Q: How does a small helical binder grip a site where greasy side chains and tyrosine rings lie among polar groups and exposed loop backbone? The target is a phytocyanin domain-containing protein from Petrosaviidae.

Target sequence: MQPTVSSWRSSRSSLIISSLQVLVIFMKMVSSQSHNHLVGGSIWSIPVSNDFYITWSSNQSFFVGDNLVFRFDTGLYDVKQVSRREFENCSAENAFRTFEIGPATVSLIEEGMHYFICSFGNYCFLGLKVSVQVQRKPSR

Starting binder: SIKARVKYLLKMAKEVGSKRIKNLIKQIASLHEEGKQSDEQTIEQLKRILKKLKEKKAKKAAGEDDDD

A: It has to cover the nonpolar surfaces while finding partners for the polar groups it buries. Every structure and binding effect discussed here is computed, not measured.

Q: In the binder, which way does affinity shift with isoleucine 28 to tryptophan plus arginine 48 to phenylalanine?

A: Ile28, on helix 2, grazes target Ile46 and Tyr123; Arg48, on helix 3, rests on target Phe120. Predicted affinity shifts downward. No reliable binding arrangement emerges, perhaps because the rings crowd the interface.

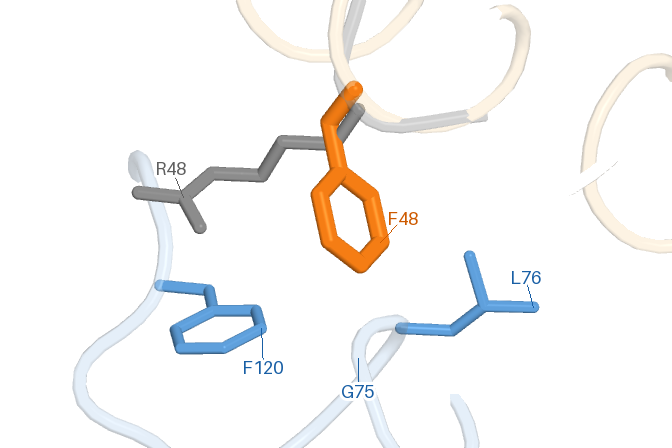
Arginine 48 to phenylalanine, overlaid on the earlier pose, with the old side chain gray, the new orange, and target Gly75, Leu76 and Phe120 blue. In every panel, a dashed line is a polar contact in that particular model; the text counts only contacts that most of the models share.

Q: Would binding suffer with arginine 20 to valine and arginine 48 to lysine?

A: Arg20, on helix 2, sits near the similarly charged target Arg71, and Arg48 meets target Phe120. Binding is expected to hold steady, though the binder's placement is uncertain. Neither replacement is kept.

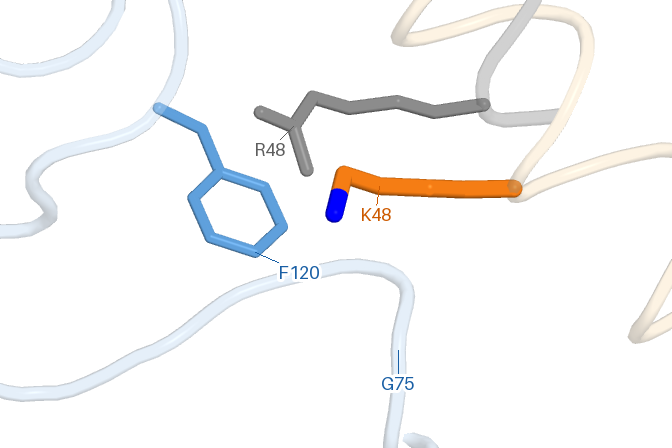
Arginine 48 to lysine, beside target Gly75 and Phe120.

Q: What follows from arginine 48 to tryptophan alone?

A: For this neighbour of target Phe120, the prediction is decline. No dependable fit appears, so a slender, flexible cation may suit this spot better than a bulky ring.

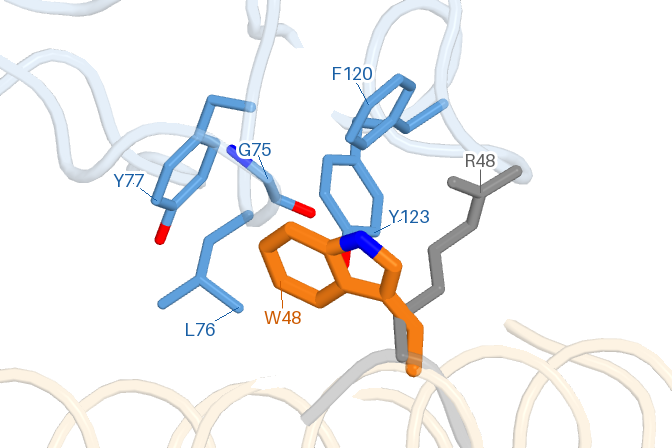
Arginine 48 to tryptophan, overlaid on the earlier pose near target Tyr77, Phe120 and Tyr123.

Q: Where do isoleucine 21 to phenylalanine and isoleucine 49 to glutamate send affinity?

A: Ile21, on helix 2, touches target Leu76, as Ile49 does faintly from helix 3. Affinity is expected to drop. The geometry is unresolved, but a charge beside that greasy leucine could be costly, as could the ring.

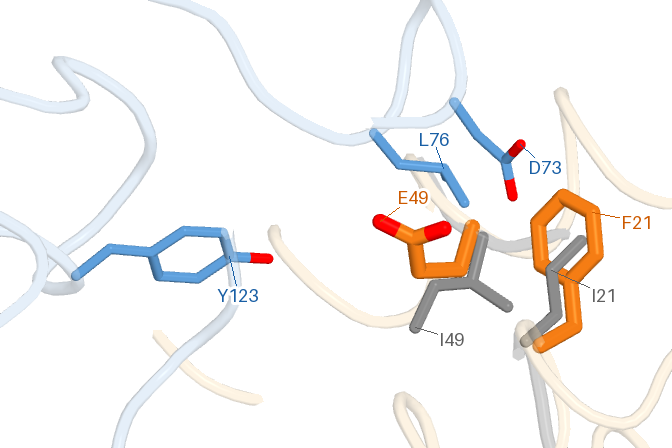
Isoleucine 21 to phenylalanine and isoleucine 49 to glutamate, overlaid on the earlier pose near target Asp73, Leu76 and Tyr123.

Q: Would glutamine 41 to methionine with arginine 48 to tyrosine hurt binding?

A: These helix 3 residues lie against target Asn122 and Phe120, respectively. Yes, modelled binding suffers, with no convincing complex. A ring at 48 is again a suspect, though not the only one.

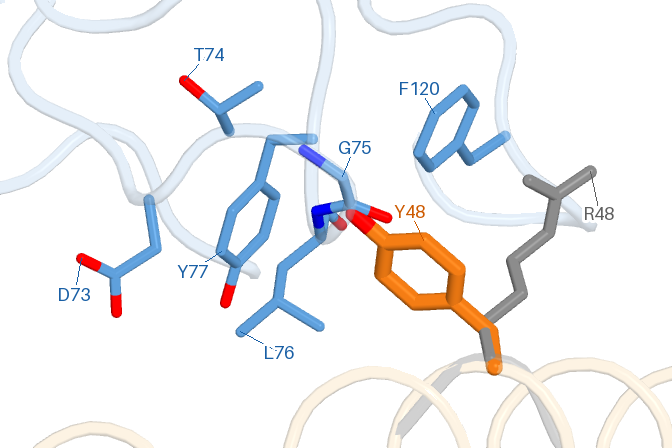
Arginine 48 to tyrosine, overlaid on the earlier pose near target Leu76, Tyr77 and Phe120.

Q: What word describes isoleucine 28 to lysine with glutamine 45 to isoleucine?

A: Ile28 skims target Ile46 and Tyr123, and Gln45, on helix 3, leans on that same tyrosine. Decline is the forecast. Placement is unclear; burying lysine's charge may contribute.

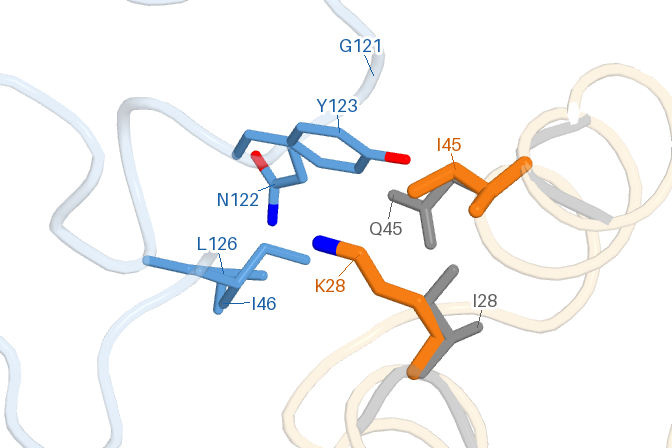
Glutamine 45 to isoleucine and isoleucine 28 to lysine, overlaid on the earlier pose near target Ile46 and Tyr123.

Q: Which direction for arginine 20 to glutamate and leucine 24 to isoleucine?

A: Arg20 is near target Arg71, while Leu24, a helical turn away, covers target Leu76 and Tyr77. Computed affinity goes down, without a trustworthy structure. Isoleucine's branching near the backbone may cost more than reversing the charge gains.

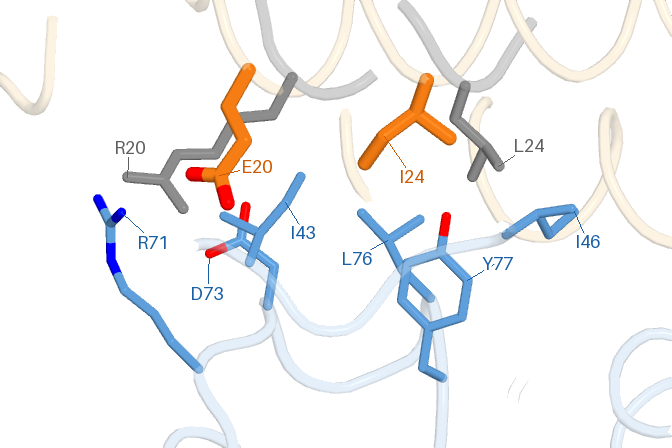
Arginine 20 to glutamate and leucine 24 to isoleucine, with target Arg71, Leu76 and Tyr77.

Q: Would lysine 36 to glycine weaken binding?

A: This loop lysine only brushes target Asn122 and Leu126. No, predicted binding is about level, and the starting binder stays. Gly36 hydrogen-bonds to target Asn122 through its backbone, which needs no side chain, and binder Arg20 reaches target Ile43.

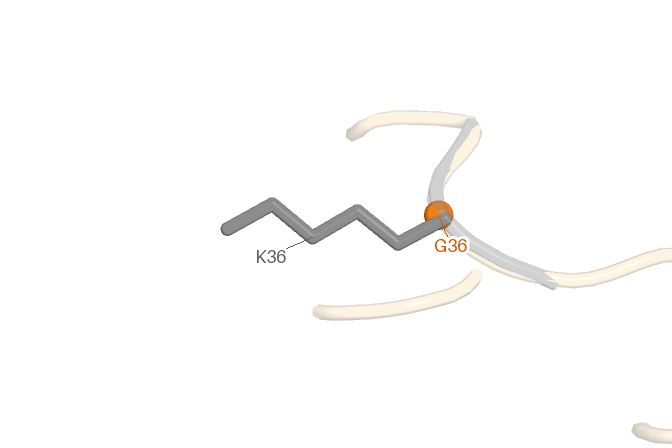
Lysine 36 to glycine, with the old binder overlaid on the new pose and no target residue close enough to draw.

Q: A verdict on glutamine 27 to tyrosine with glutamine 37 to arginine?

A: Gln27, on helix 2, hydrogen-bonds to the backbone of target Ile46; the loop's Gln37 grazes target Asn122 and Leu126. Decline is predicted. The fit is uncertain, but tyrosine may be unable to reproduce that backbone bond.

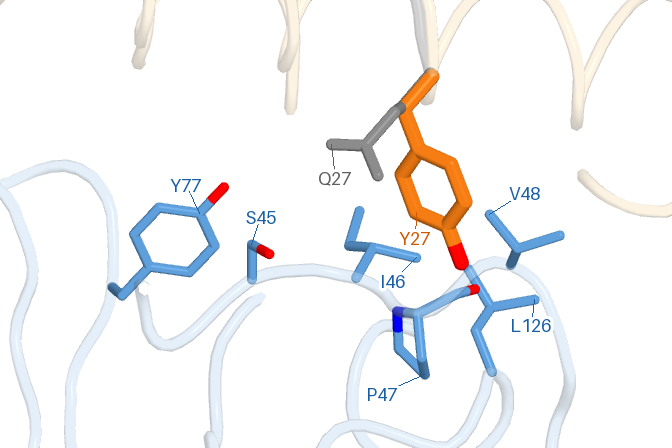
Glutamine 27 to tyrosine, overlaid on the earlier pose near target Ile46, Pro47 and Val48.

Q: How does affinity move with arginine 20 to tyrosine and leucine 24 to methionine?

A: Arg20 neighbours target Arg71; Leu24 contacts target Leu76 and Tyr77. Predicted affinity hardly moves, so neither is adopted. Tyr20 meets target Ile43, Met24 adds target Tyr123, and binder Lys56 forms a salt bridge with target Asp73. Extra contacts apparently need not pay off.

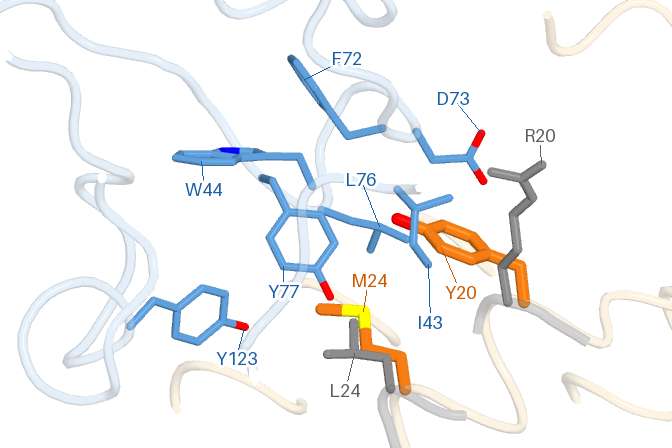
Leucine 24 to methionine and arginine 20 to tyrosine, with target Ile43, Leu76, Tyr77 and Tyr123.

Q: Would binding suffer from lysine 59 to alanine?

A: Lys59, on helix 3, has no lasting target contact. No, binding is predicted to improve, making this the best design so far. Ala59 also lacks steady contact, but binder Arg20 and Lys52 now meet target Ile43 and Asp73, respectively, and Lys36's backbone bonds to target Asn122. The effect seems indirect, perhaps through alanine steadying the helix.

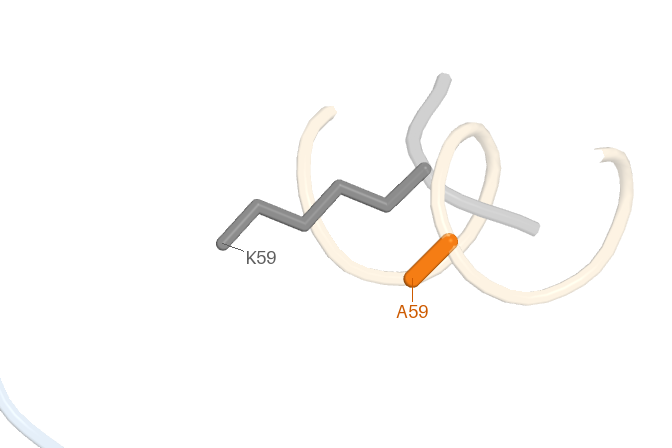
Lysine 59 to alanine, with no target residue near enough to draw.

Q: What about isoleucine 21 to tyrosine plus lysine 52 to tyrosine?

A: Both touch target Leu76; Lys52, on helix 3, also meets target Asp73 and bonds to the backbone of target Thr74. Decline, and a steep one, is expected. No credible complex forms; the rings may crowd the leucine or forfeit that bond.

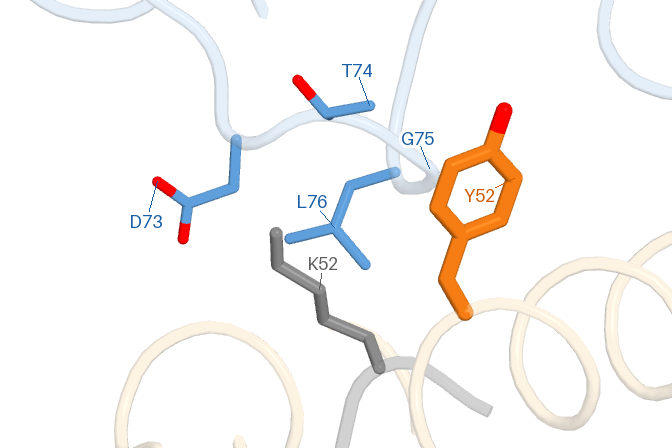
Lysine 52 to tyrosine, beside target Asp73, Thr74 and Leu76.

Q: Which way do serine 38 to threonine and glutamine 45 to aspartate push affinity?

A: Ser38, in the loop, has no steady partner; Gln45 rests on target Tyr123. Predicted affinity rises sharply, and both replacements carry forward. Asp45 keeps that contact, binder Arg48 now hydrogen-bonds to the tyrosine, and Gln41 meets target Asn122, although the recently gained Lys36 and Lys52 contacts vanish. Aspartate may orient nearby Arg48 by charge attraction, but threonine could contribute too.

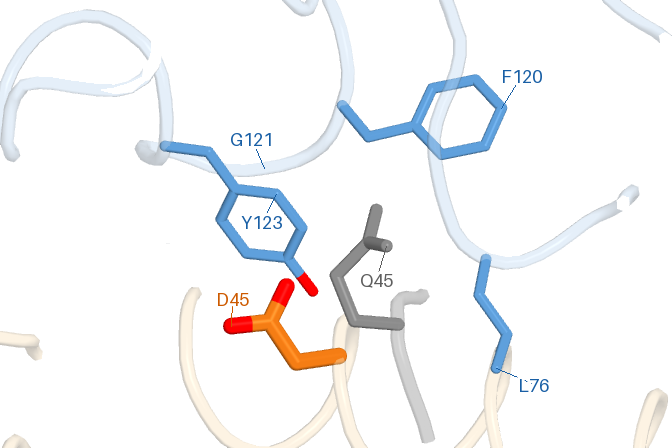
Glutamine 45 to aspartate, with target Phe120, Gly121 and Tyr123.

Q: Would glutamine 41 to threonine with arginine 48 to phenylalanine harm binding?

A: Gln41 touches target Asn122; Arg48 spans target Phe120 and Tyr123. Yes, computed binding suffers badly. The arrangement is doubtful, but phenylalanine cannot supply arginine's hydrogen bond, which may matter.

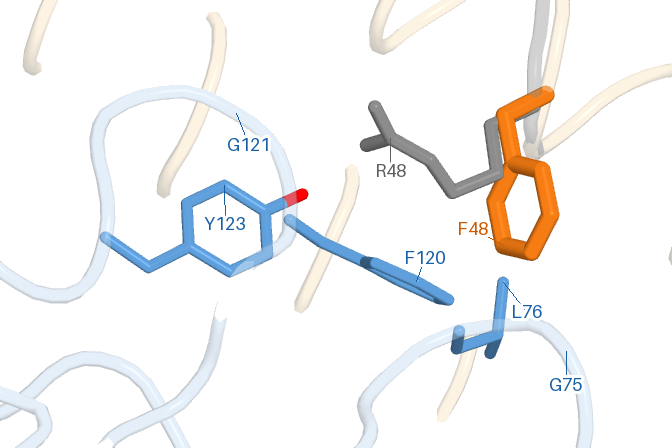
Arginine 48 to phenylalanine, overlaid on the earlier pose near target Phe120 and Tyr123.

Q: What verdict fits lysine 36 to leucine with aspartate 45 to glutamine?

A: Lys36 now only skims target Asn122, while Asp45 lies against target Tyr123. Decline, predicted to be large. Leu36's backbone bonds to the asparagine and Gln45 still touches the tyrosine, but binder Arg48 loses its bond there. That supports aspartate's proposed role without isolating it.

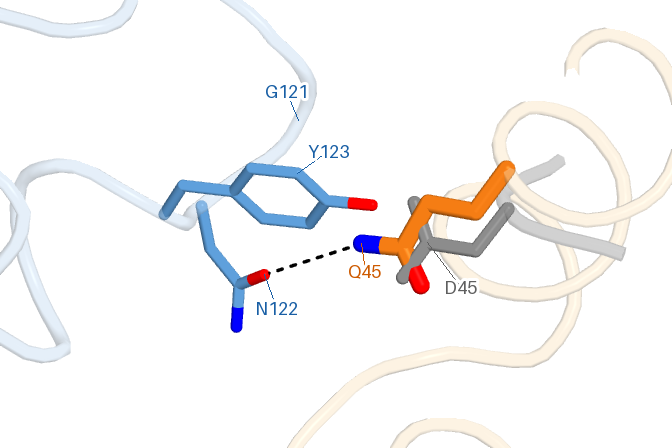
Aspartate 45 to glutamine, beside target Gly121, Asn122 and Tyr123.

Q: Where does affinity go with glutamine 27 to asparagine and aspartate 45 to proline?

A: Gln27 touches and hydrogen-bonds to target Ile46; Asp45 meets target Tyr123. Modelled affinity falls steeply. The shorter Asn27 scarcely reaches its partner. Pro45 still meets the tyrosine and binder Gln37 gains target Asn122, but Arg48's hydrogen bond goes and Leu24 leaves target Leu76. Lost bonds and helix distortion by proline are both plausible causes.

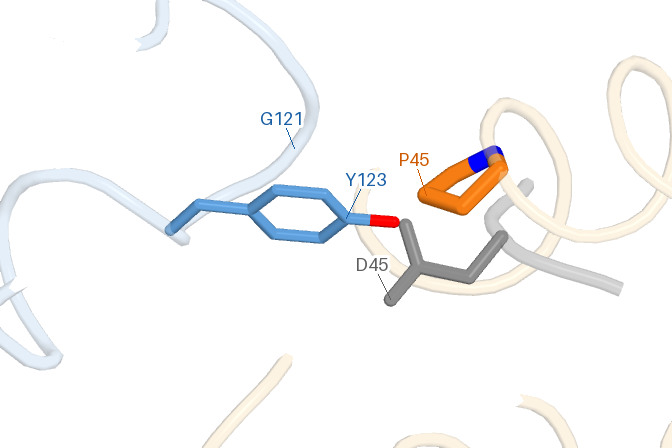
Aspartate 45 to proline, beside target Gly121 and Tyr123.

Q: Would leucine 24 to histidine with glutamine 37 to methionine weaken binding?

A: Leu24 covers target Leu76 and Tyr77; Gln37 brushes target Asn122 and Leu126. No, binding is expected to improve, and both are kept. His24 touches and hydrogen-bonds to target Tyr77 and Tyr123. Met37 also leans on Tyr123, binder Asp45 takes over Arg48's bond to it, and Lys36 regains its backbone bond. Histidine's polar ring may suit the tyrosines, though methionine may share the credit.

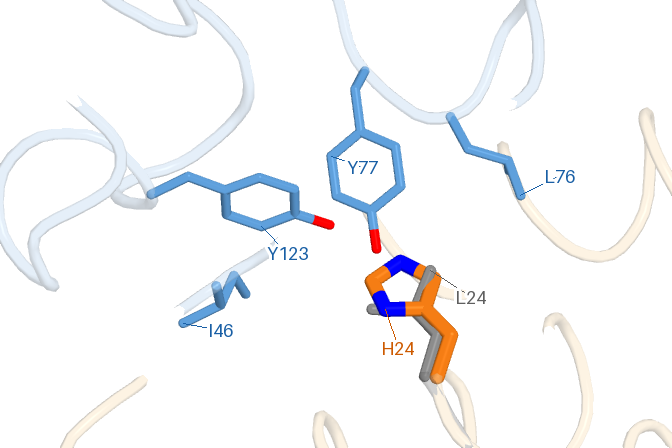
Leucine 24 to histidine, with target Leu76, Tyr77 and Tyr123.

Q: A verdict on leucine 31 to lysine with lysine 36 to methionine?

A: Leu31, on helix 2, covers target Ile46; Lys36's backbone bonds to target Asn122. Decline is predicted, and it is severe. Both new residues keep those contacts and reach target Leu126, while Lys31 bonds to the backbone of target Val48. Binder Arg48 regains its bond to target Tyr123, but His24 loses its own, Met37 leaves that ring, and Gln27 loosens against target Ile46. A charge in this greasy patch may displace the binder.

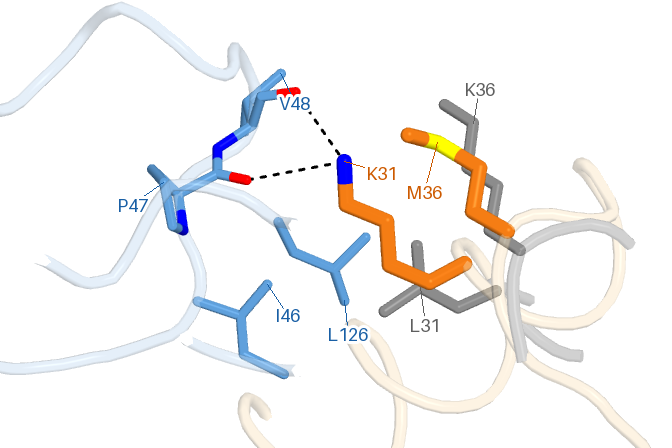
Leucine 31 to lysine and lysine 36 to methionine, with target Ile46, Val48 and Leu126.

Q: Which design comes out best overall?

A: The one carrying His24, Met37, Thr38, Asp45 and Ala59. It has a confidently modelled interface and is predicted to bind far better than the starting binder.

Final binder: SIKARVKYLLKMAKEVGSKRIKNHIKQIASLHEEGKMTDEQTIEDLKRILKKLKEKKAAKAAGEDDDD

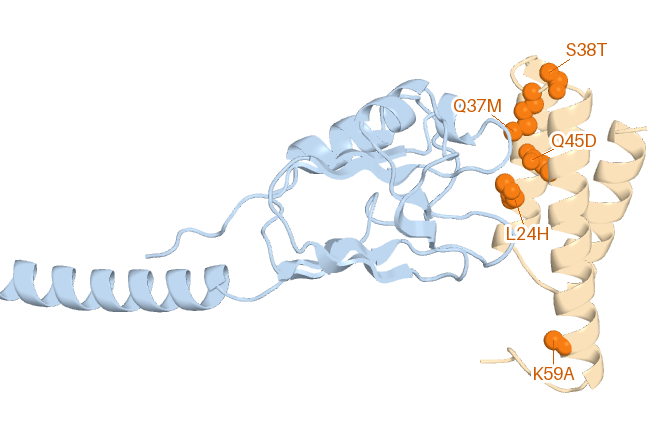
The whole final complex, with the target pale blue, the binder pale orange and the changed side chains as orange spheres.

Q: So what does this target want from a binder?

A: The predictions favor surrounding target Tyr123 with hydrogen-bonding His24 and Asp45 and nonpolar Ile28 and Met37. Aliphatic Ile21 and Leu31 cover target Leu76 and Ile46. Long polar side chains reach the target's backbone, Gln27 at Ile46 and Lys52 at Thr74, while binder Gln41 and the backbone at 36 bond to target Asn122. A flexible cation at 48 suits target Phe120, and binder Arg20 touches target Ile43 and pairs with target Asp73.

They disfavor aromatic rings at 48 most clearly. Paired replacements also caution against bulky rings at 21, 27, 28 or 52, charges at 28, 31 or 49, shortening Gln27, and giving up Asp45.